Q: The target is a DUF721 domain-containing protein from Cytophagales, possibly a single domain of it: MKRYSPDSTRRRNTTPLKEVFEELLDTYRLKDKFSEKTVIKEWDQLMGKTVASRTESLSVRQKILYVKIVSGPLKKEIMMNKSKVLTLIEDKYGKGVINDLVIL

The starting binder is an antibody Fv: VH: EVKLEESGGGLVQPGGSMKLSCVASGITLSDYIVSWVRQSPEKGLEWVAEIREILKFPATHYAASVKGRFTISRDDSKSSVYLQMNNLRPEDTGIYYCTTREIGGKKLQYWGQGTSLTVSS VL: DIVLTQSPASLAVSLGQRATISCRASESVSLSGRNFMNWFQQRPGQPPKLLIYAASNLASGVPARFSGSGSGTDFSLNIHPMEEDDTAMYFCQQSLNFPKTFGGGTKLEIK

Modelled complex:
């Protein structure tokens, strides 16, 4: 009987699963960076020419999209409609790619 | 009950102009992306134009075949979307549908019955 | 413009059997693990109706005998079992990039 002792089979199985998890995590991080770059690249298609032409810069840090807008009235409109903008991003790129929007 | 009703089609000579209207009832139009899609025997279904108005600055997009000739616009107070069509060509002939897609969640999509446009001498 | 090629152009299927319609895109319509391919049904005298969105999700009110699959450039619509009401034109549409192009259509009828 032995008490079942934990056998080498358990340890081998545990080790390969850890390696698979680490590879999945690395793949996920690469997907996130690609998606973030695509959001920046496609900003004009998402928001239209008027918003894009008044956007001075875009960057993503820690899943927050930072948008520098050179128009006071447009800043107000985006801040008042932040959830709609995030919904557009989520609709195309999926949840968890951009979690928040900050207007500079 | 949601209803989209197109109007404004008819017979027009090449080079002429026509304005199509789409009146929506049963939805708050500002929550929807609105498109015009046309259908002909020769080309099947063809996406024509789209308008989003999430900010007070509408985002518009056009098929290459109509860009510069067609203008999509909306008036949410009248629950209406318009397609101004200038310099019409025989290849613009078809049935024009107004279609909406909800922004976000449910992906609900509605289509009108269509309005017929014929561009012919 | 992304060109969508449907095949076959016409298909006749016996009641109760499986119908399969293919759509091939000239470039990938997948982004970040999401597929931007939709399927529409158009019955005679009616406007198009959304059947499938995001390649494999059934639209509201669409029966489970419709299913979609595929990724990248190759997509399929399956109907099983085939019923009389399924006689219609079927169109694929990509929604990744503007213009949001349609396939040429497939006429499906009862054999």
């Amino acid at each position: 009987m032995k008490r079942y002792s934990p056998d080498s089979t358990r340890r081998r199985n545990t080790t390969p699963l850890k390696e698979v998890f680490e590879e999945l995590l690395d793949t996920y991080r690469l997907k996130d960076k690609f998606s973030e770059k695509t959001v920046i690249k496609e900003w004009d298609q998402l928001m239209g020419k008027t918003v894009a032409s008044r956007t001075e810069s875009l960057s993503v840090r820690q899943k927050i999209l930072y948008v520098k807008i050179v128009s006071g009235p447009l800043k107000k409109e985006i801040m008042m409609n932040k959830s709609k903008v995030l919904t557009l991003i989520e609709d195309k790129y999926g949840k968890g790619v951009i979690n928040d929007l900050v207007i500079l | 009950e949601v209803k989209l009703e197109e109007s404004g089609g008819g017979l027009v000579q090449p080079g002429g102009s026509m304005k199509l209207s789409c009146v929506a009832s049963g939805i708050t139009l500002s929550d929807y992306i609105v498109s015009w899609v046309r259908q002909s025997p020769e080309k099947g279904l063809e996406w024509v134009a789209e308008i989003r108005e999430i900010l007070k600055f509408p985002a518009t997009h056009y098929a290459a075949s109509v860009k510069g000739r067609f203008t999509i616009s909306r008036d949410d107070s009248k629950s209406s979307v318009y397609l101004q069509m200038n310099n019409l060509r025989p290849e613009d002939t078809g049935i024009y549908y107004c279609t909406t897609r909800e922004i976000g969640g449910k992906k609900l999509q509605y289509w009108g019955q269509g309005t017929s446009l014929t561009v012919s001498s | 413009d992304i060109v969508l090629t449907q095949s076959p152009a016409s298909l006749a299927v016996s009641l109760g059997q499986r119908a399969t319609i293919s759509c091939r895109a000239s470039e990938s319509v997948s982004l970040s693990g999401r597929n931007f391919m939709n399927w529409f049904q158009q019955r005679p005298g009616q406007p198009p109706k959304l059947l499938i969105y995001a390649a494999s999700n059934l639209a509201s009110g669409v029966p489970a005998r419709f299913s979609g699959s595929g990724s990248g450039t190759d997509f399929s619509l399956n109907i099983h079992p085939m019923e009389e009401d399924d006689t219609a034109m079927y169109f694929c549409q990509q929604s990744l990039n503007f213009p949001k192009t349609f396939g040429g259509g497939t006429k499906l009828e009862i054999k």

Where do they meet?

A: On a mostly helical surface. I label antibody residues HC or LC for the heavy or light chain, numbered sequentially along each; unlabelled residues are the target's. In CDR-H2, HC Ile54 rests on Leu88, and HC Leu55 lies against Met47, Glu77, Ile78 and Asn81. HC Lys107 forms a salt bridge with Asp91, while the light chain gathers around Lys92 and Tyr93. Every structure here, and every rise, fall or tie in binding, is computed rather than measured.

Q: Does HC Glu53→Asn weaken binding?

A: No, it is predicted to strengthen it. The glutamate in CDR-H2 has no stable partner on the target, whereas the asparagine makes a backbone hydrogen bond to Lys84. Nearby, HC Lys56 trades packing against Glu77 for a backbone hydrogen bond, and HC Phe57 loses its packing against Thr50 and Leu74. Since the new bonds involve backbone, the benefit may come from how the loop settles. This mutant becomes the parent, the best design so far, on which further mutations are made.

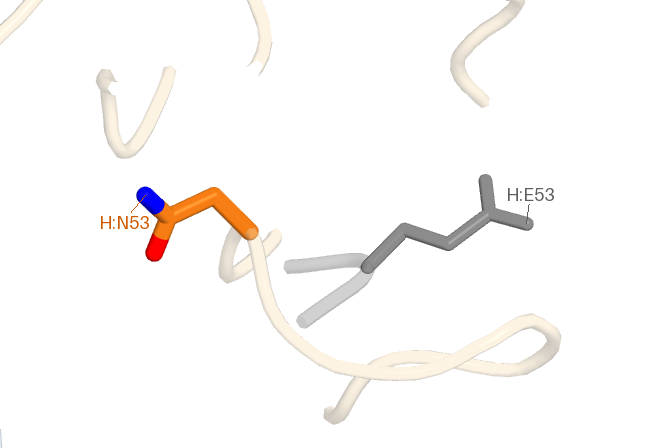
HC Glu53→Asn, old side chain gray and new orange, with no target residue (otherwise blue) close enough to draw. Dashes in these pictures mark polar contacts in a single prediction; only those that persist from model to model count as bonds in the text.

Q: I only have budget for mutants that improve binding. Does HC Glu102→Arg qualify?

A: It doesn't; predicted binding drops sharply. This CDR-H3 glutamate makes no lasting target contact, yet the mutant cannot be placed reliably on the target. The contacts don't explain why reversing the charge costs so much. The parent stays.

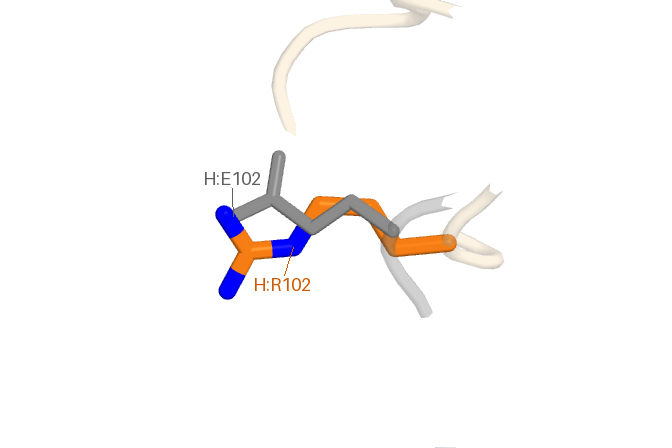
HC Glu102→Arg laid onto the parent's pose, with no target residue near enough to draw.

Q: Compared with the parent, does LC Ser32→Thr improve binding?

A: No, modelled binding declines steeply. The serine in CDR-L1 hydrogen-bonds to the target's Ser35, and with threonine no dependable complex emerges. Threonine keeps the hydroxyl, so its extra methyl may crowd the site or turn the hydroxyl away.

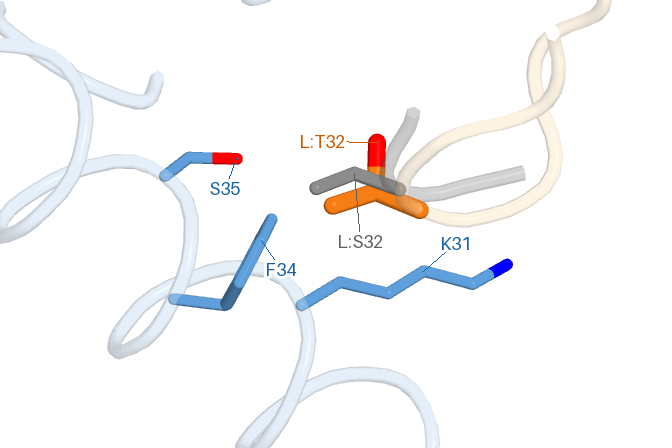
LC Ser32→Thr laid onto the parent's pose, beside target Lys31, Phe34 and Ser35.

Q: Would LC Phe98→Asn be a gain or a loss?

A: A large predicted loss. The ring in CDR-L3 only grazes Gln45, but with asparagine the binding arrangement becomes uncertain. So faint a contact does not account for the result.

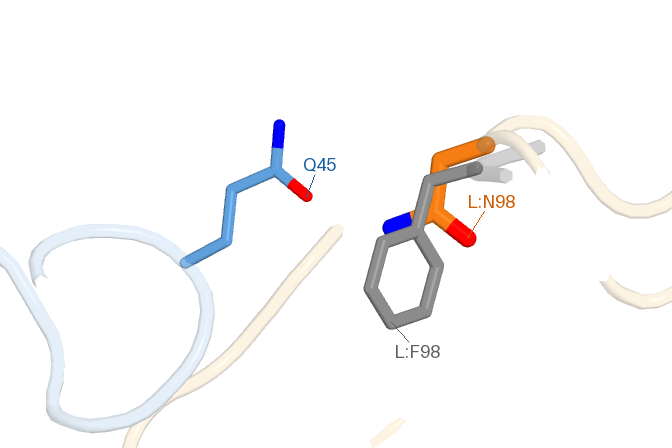
LC Phe98→Asn laid onto the parent's pose, near target Gln45.

Q: Could LC Phe36→Tyr weaken the interaction?

A: Unlikely; it is expected to stay similar. Either ring at this CDR-L1 position lies against Lys92. The tyrosine adds a hydrogen bond to that lysine's backbone, but LC Leu31 loses its own contact with Lys92, and the two effects may cancel. The parent keeps phenylalanine.

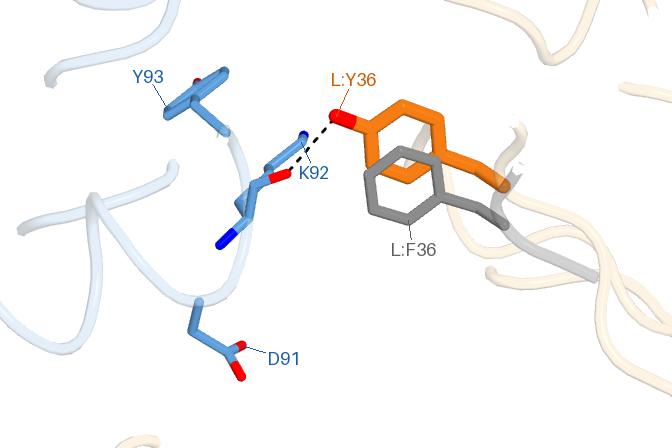
LC Phe36→Tyr with target Asp91, Lys92 and Tyr93.

Q: Does HC Ile54→Tyr + LC Arg34→His weaken binding?

A: Yes, severely, by the prediction. In the parent, HC Ile54 nestles against Lys84, Val85 and Leu88, while LC Arg34 in CDR-L1 hydrogen-bonds to the backbone of Asp91 and touches Gly94. The mutant has no trustworthy placement. Tyrosine might push a hydroxyl into a greasy patch, or histidine might fall short of arginine's reach, but their effects cannot be separated.

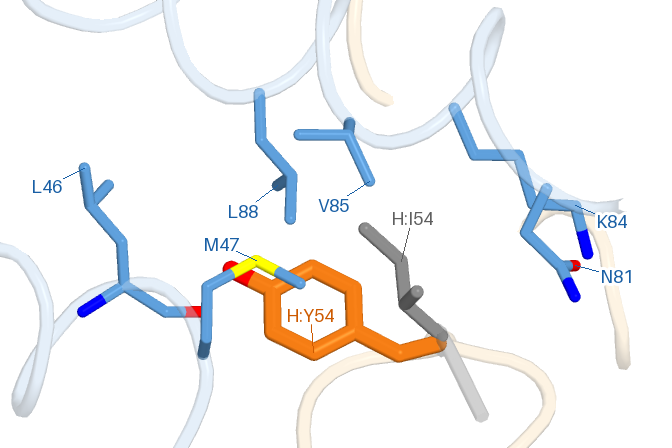
HC Ile54→Tyr laid onto the parent's pose, among target Met47, Asn81, Lys84, Val85 and Leu88.

Q: Does LC Leu31→Phe earn a place in my budget?

A: It doesn't; computed binding falls a long way. The leucine in CDR-L1 fits against Lys92 and Tyr93, and with phenylalanine the antibody finds no convincing position. Both are hydrophobic, so the larger, flatter shape is the likely trouble.

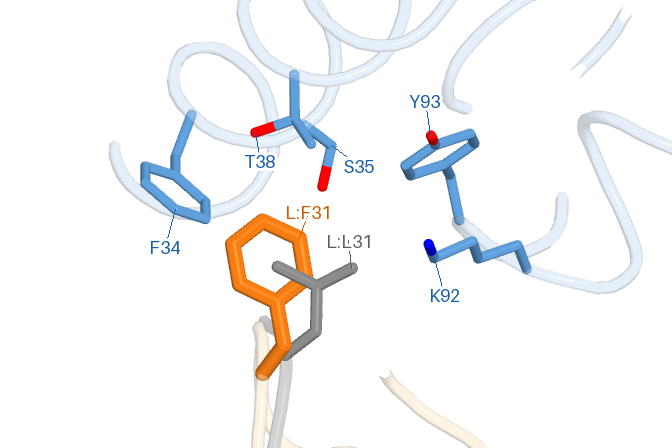
LC Leu31→Phe laid onto the parent's pose, with target Phe34, Ser35, Thr38, Lys92 and Tyr93.

Q: Does the HC Ala59→Thr version bind better than the parent?

A: No, it is predicted to bind much worse. This CDR-H2 alanine brushes Gln45, Leu46, Met47 and Gly48, and the mutant's placement is unreliable. There may be room for a methyl beside that stretch but not for a branched side chain.

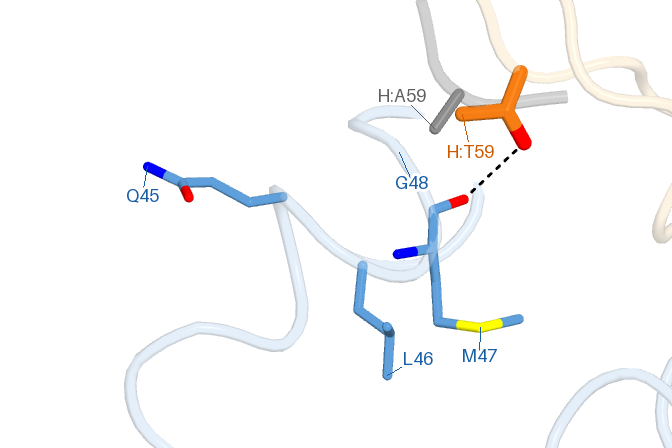
HC Ala59→Thr beside target Gln45, Leu46, Met47 and Gly48.

Q: Would HC Arg52→Tyr + LC Phe98→Asn be a gain or a loss?

A: A predicted gain. HC Arg52 in CDR-H2 leans on Leu88 alone, while the tyrosine reaches both Leu46 and Leu88. LC Asn98 holds no stable contact, and LC Leu31 slips off Lys92. Because LC Phe98→Asn alone does badly on the same parent, the tyrosine appears to rescue it, perhaps because a ring suits these leucines better than a charged group does. Whether the asparagine contributes anything is unknown. Both mutations enter the parent.

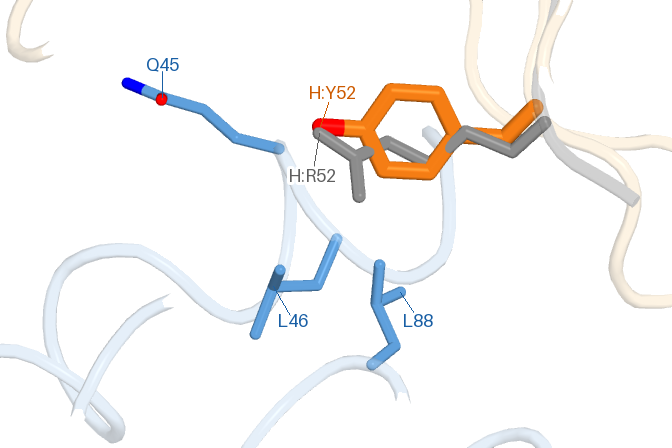
HC Arg52→Tyr with target Gln45, Leu46 and Leu88.

Q: Could HC Tyr52→Lys weaken the interaction?

A: Yes, it is expected to weaken it greatly. Lysine keeps Leu88 but gives up Leu46, and the antibody shifts on the target. HC Ser30 loses its backbone hydrogen bond to Lys84, and HC Ile54 leaves Val85. A flexible, charged chain seems a poor substitute for the ring, so tyrosine stays.

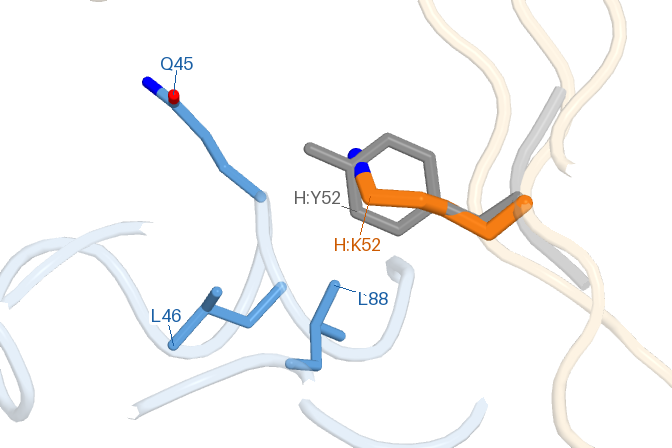
HC Tyr52→Lys with target Gln45, Leu46 and Leu88.

Q: Does HC Leu55→Asn weaken binding?

A: Yes, modelled binding is far weaker. The leucine lies against Glu77, Ile78 and Asn81, and the mutant yields no well-defined complex. Asparagine is similar in size but polar, which suggests that nonpolar contact, probably with Ile78, matters here.

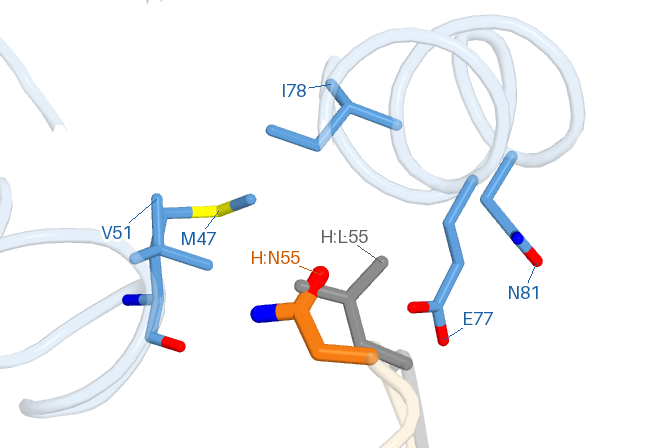
HC Leu55→Asn laid onto the parent's pose, with target Met47, Val51, Glu77, Ile78 and Asn81.

Q: Does HC Ser30→Arg + HC Phe57→Leu qualify for my budget?

A: It doesn't; predicted binding goes down heavily. HC Ser30 in CDR-H1 makes a backbone hydrogen bond to Lys84, and HC Phe57 in CDR-H2 skims Met47 and Thr50. With both changed, the antibody's position is in doubt. Arginine could repel Lys84, or the ring could be supporting its loop, but neither mutation can be singled out.

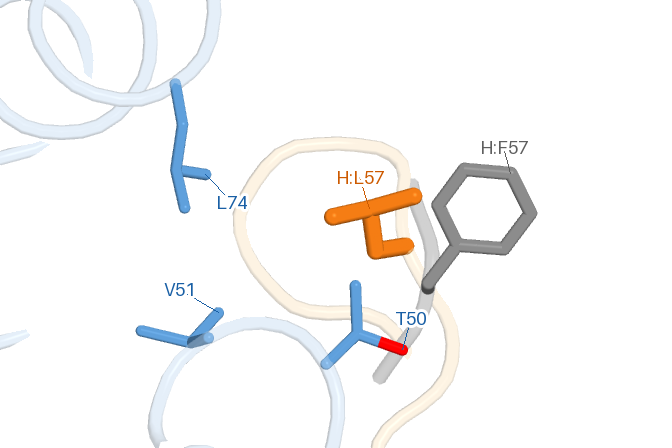
HC Phe57→Leu with target Thr50, Val51 and Leu74.

Q: Against the parent, does HC Ile54→Phe improve binding?

A: Yes, computed binding improves. Phenylalanine keeps the isoleucine's contacts with Lys84, Val85 and Leu88 and adds Met47 and Asn81, while HC Leu55 lets go of Asn81. The larger ring probably fills this mostly hydrophobic hollow between helices more completely. The earlier tyrosine here came with a second mutation and a different parent, so its result cannot be pinned on the hydroxyl. This mutant becomes the parent.

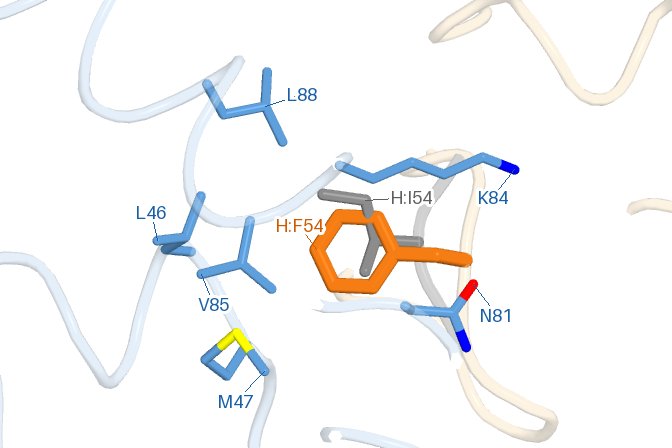
HC Ile54→Phe among target Leu46, Met47, Asn81, Lys84, Val85 and Leu88.

Q: Would HC Tyr52→Glu be a gain or a loss?

A: A heavy loss in the prediction. The tyrosine in this parent rests on Leu88, whereas glutamate hardly reaches Leu46 or Leu88, and HC Asn53 loses its backbone hydrogen bond to Lys84. New hydrogen bonds, from the HC Phe54 backbone to Asn81 and from LC Ser32 to the Tyr93 backbone, do not compensate. With arginine, lysine and glutamate all trailing tyrosine, this spot seems to prefer a ring to either charge.

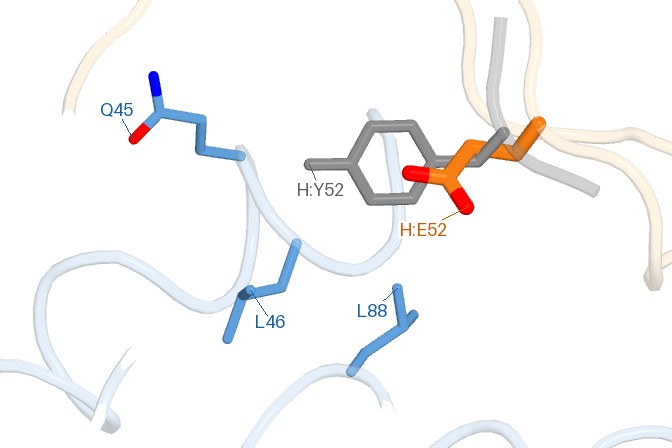
HC Tyr52→Glu with target Gln45, Leu46 and Leu88.

Q: Could HC Leu55→Trp weaken the interaction?

A: Yes, it is predicted to weaken it a great deal. Leucine touches Glu77 and Ile78; tryptophan keeps Ile78, drops Glu77 and adds Met47, Asn81 and Val85. Meanwhile HC Gly104 in CDR-H3 loses its backbone hydrogen bond to Asp91. The bulky ring may win local contact at the expense of the fit elsewhere. Leucine stays.

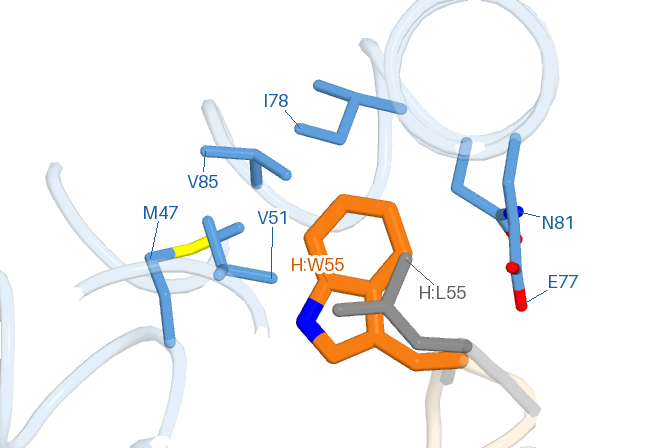
HC Leu55→Trp with target Met47, Val51, Glu77, Ile78, Asn81 and Val85.

Q: Which design comes out best overall?

A: The one carrying HC Arg52→Tyr + HC Glu53→Asn + HC Ile54→Phe + LC Phe98→Asn. It is predicted to bind far better than the start, with a confidently modelled interface. Its sequence is: VH: EVKLEESGGGLVQPGGSMKLSCVASGITLSDYIVSWVRQSPEKGLEWVAEIYNFLKFPATHYAASVKGRFTISRDDSKSSVYLQMNNLRPEDTGIYYCTTREIGGKKLQYWGQGTSLTVSS VL: DIVLTQSPASLAVSLGQRATISCRASESVSLSGRNFMNWFQQRPGQPPKLLIYAASNLASGVPARFSGSGSGTDFSLNIHPMEEDDTAMYFCQQSLNNPKTFGGGTKLEIK

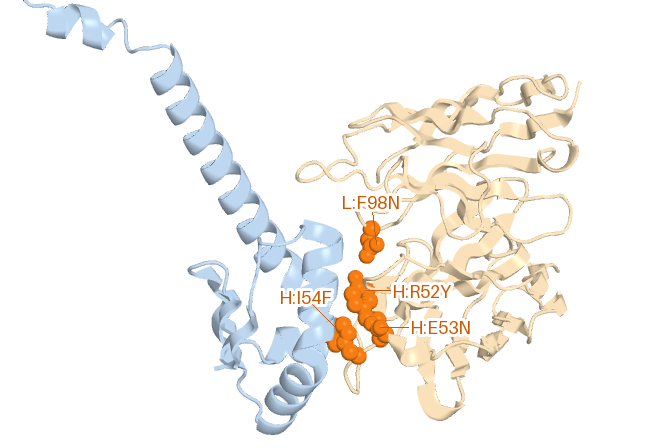
The whole final complex, target pale blue and binder pale orange, with side chains that differ from the start as orange spheres.

Q: What does this target want from a binder?

A: The predictions favor a CDR-H2 that covers the target's hydrophobic patch: an aromatic HC Tyr52 on Leu88, HC Phe54 spanning Met47, Val85 and Leu88, and a medium-sized, nonpolar HC Leu55 on Ile78. Backbone hydrogen bonds border it, from HC Ser30 and HC Asn53 to Lys84 and from HC Lys56 to Glu77.

They also favor keeping the network around Asp91 and Lys92. Asp91 takes a salt bridge from HC Lys107 and hydrogen bonds from HC Gly104 and LC Arg34, while Lys92 is held by LC Leu31, LC Phe36 and the backbone of LC Leu96.

They disfavor charge at HC position 52, a polar or very bulky residue at HC 55, arginine in place of HC Glu102, and even modest enlargement of HC Ala59, LC Leu31 or LC Ser32. Added contacts are favored only where the rest of the interface still fits.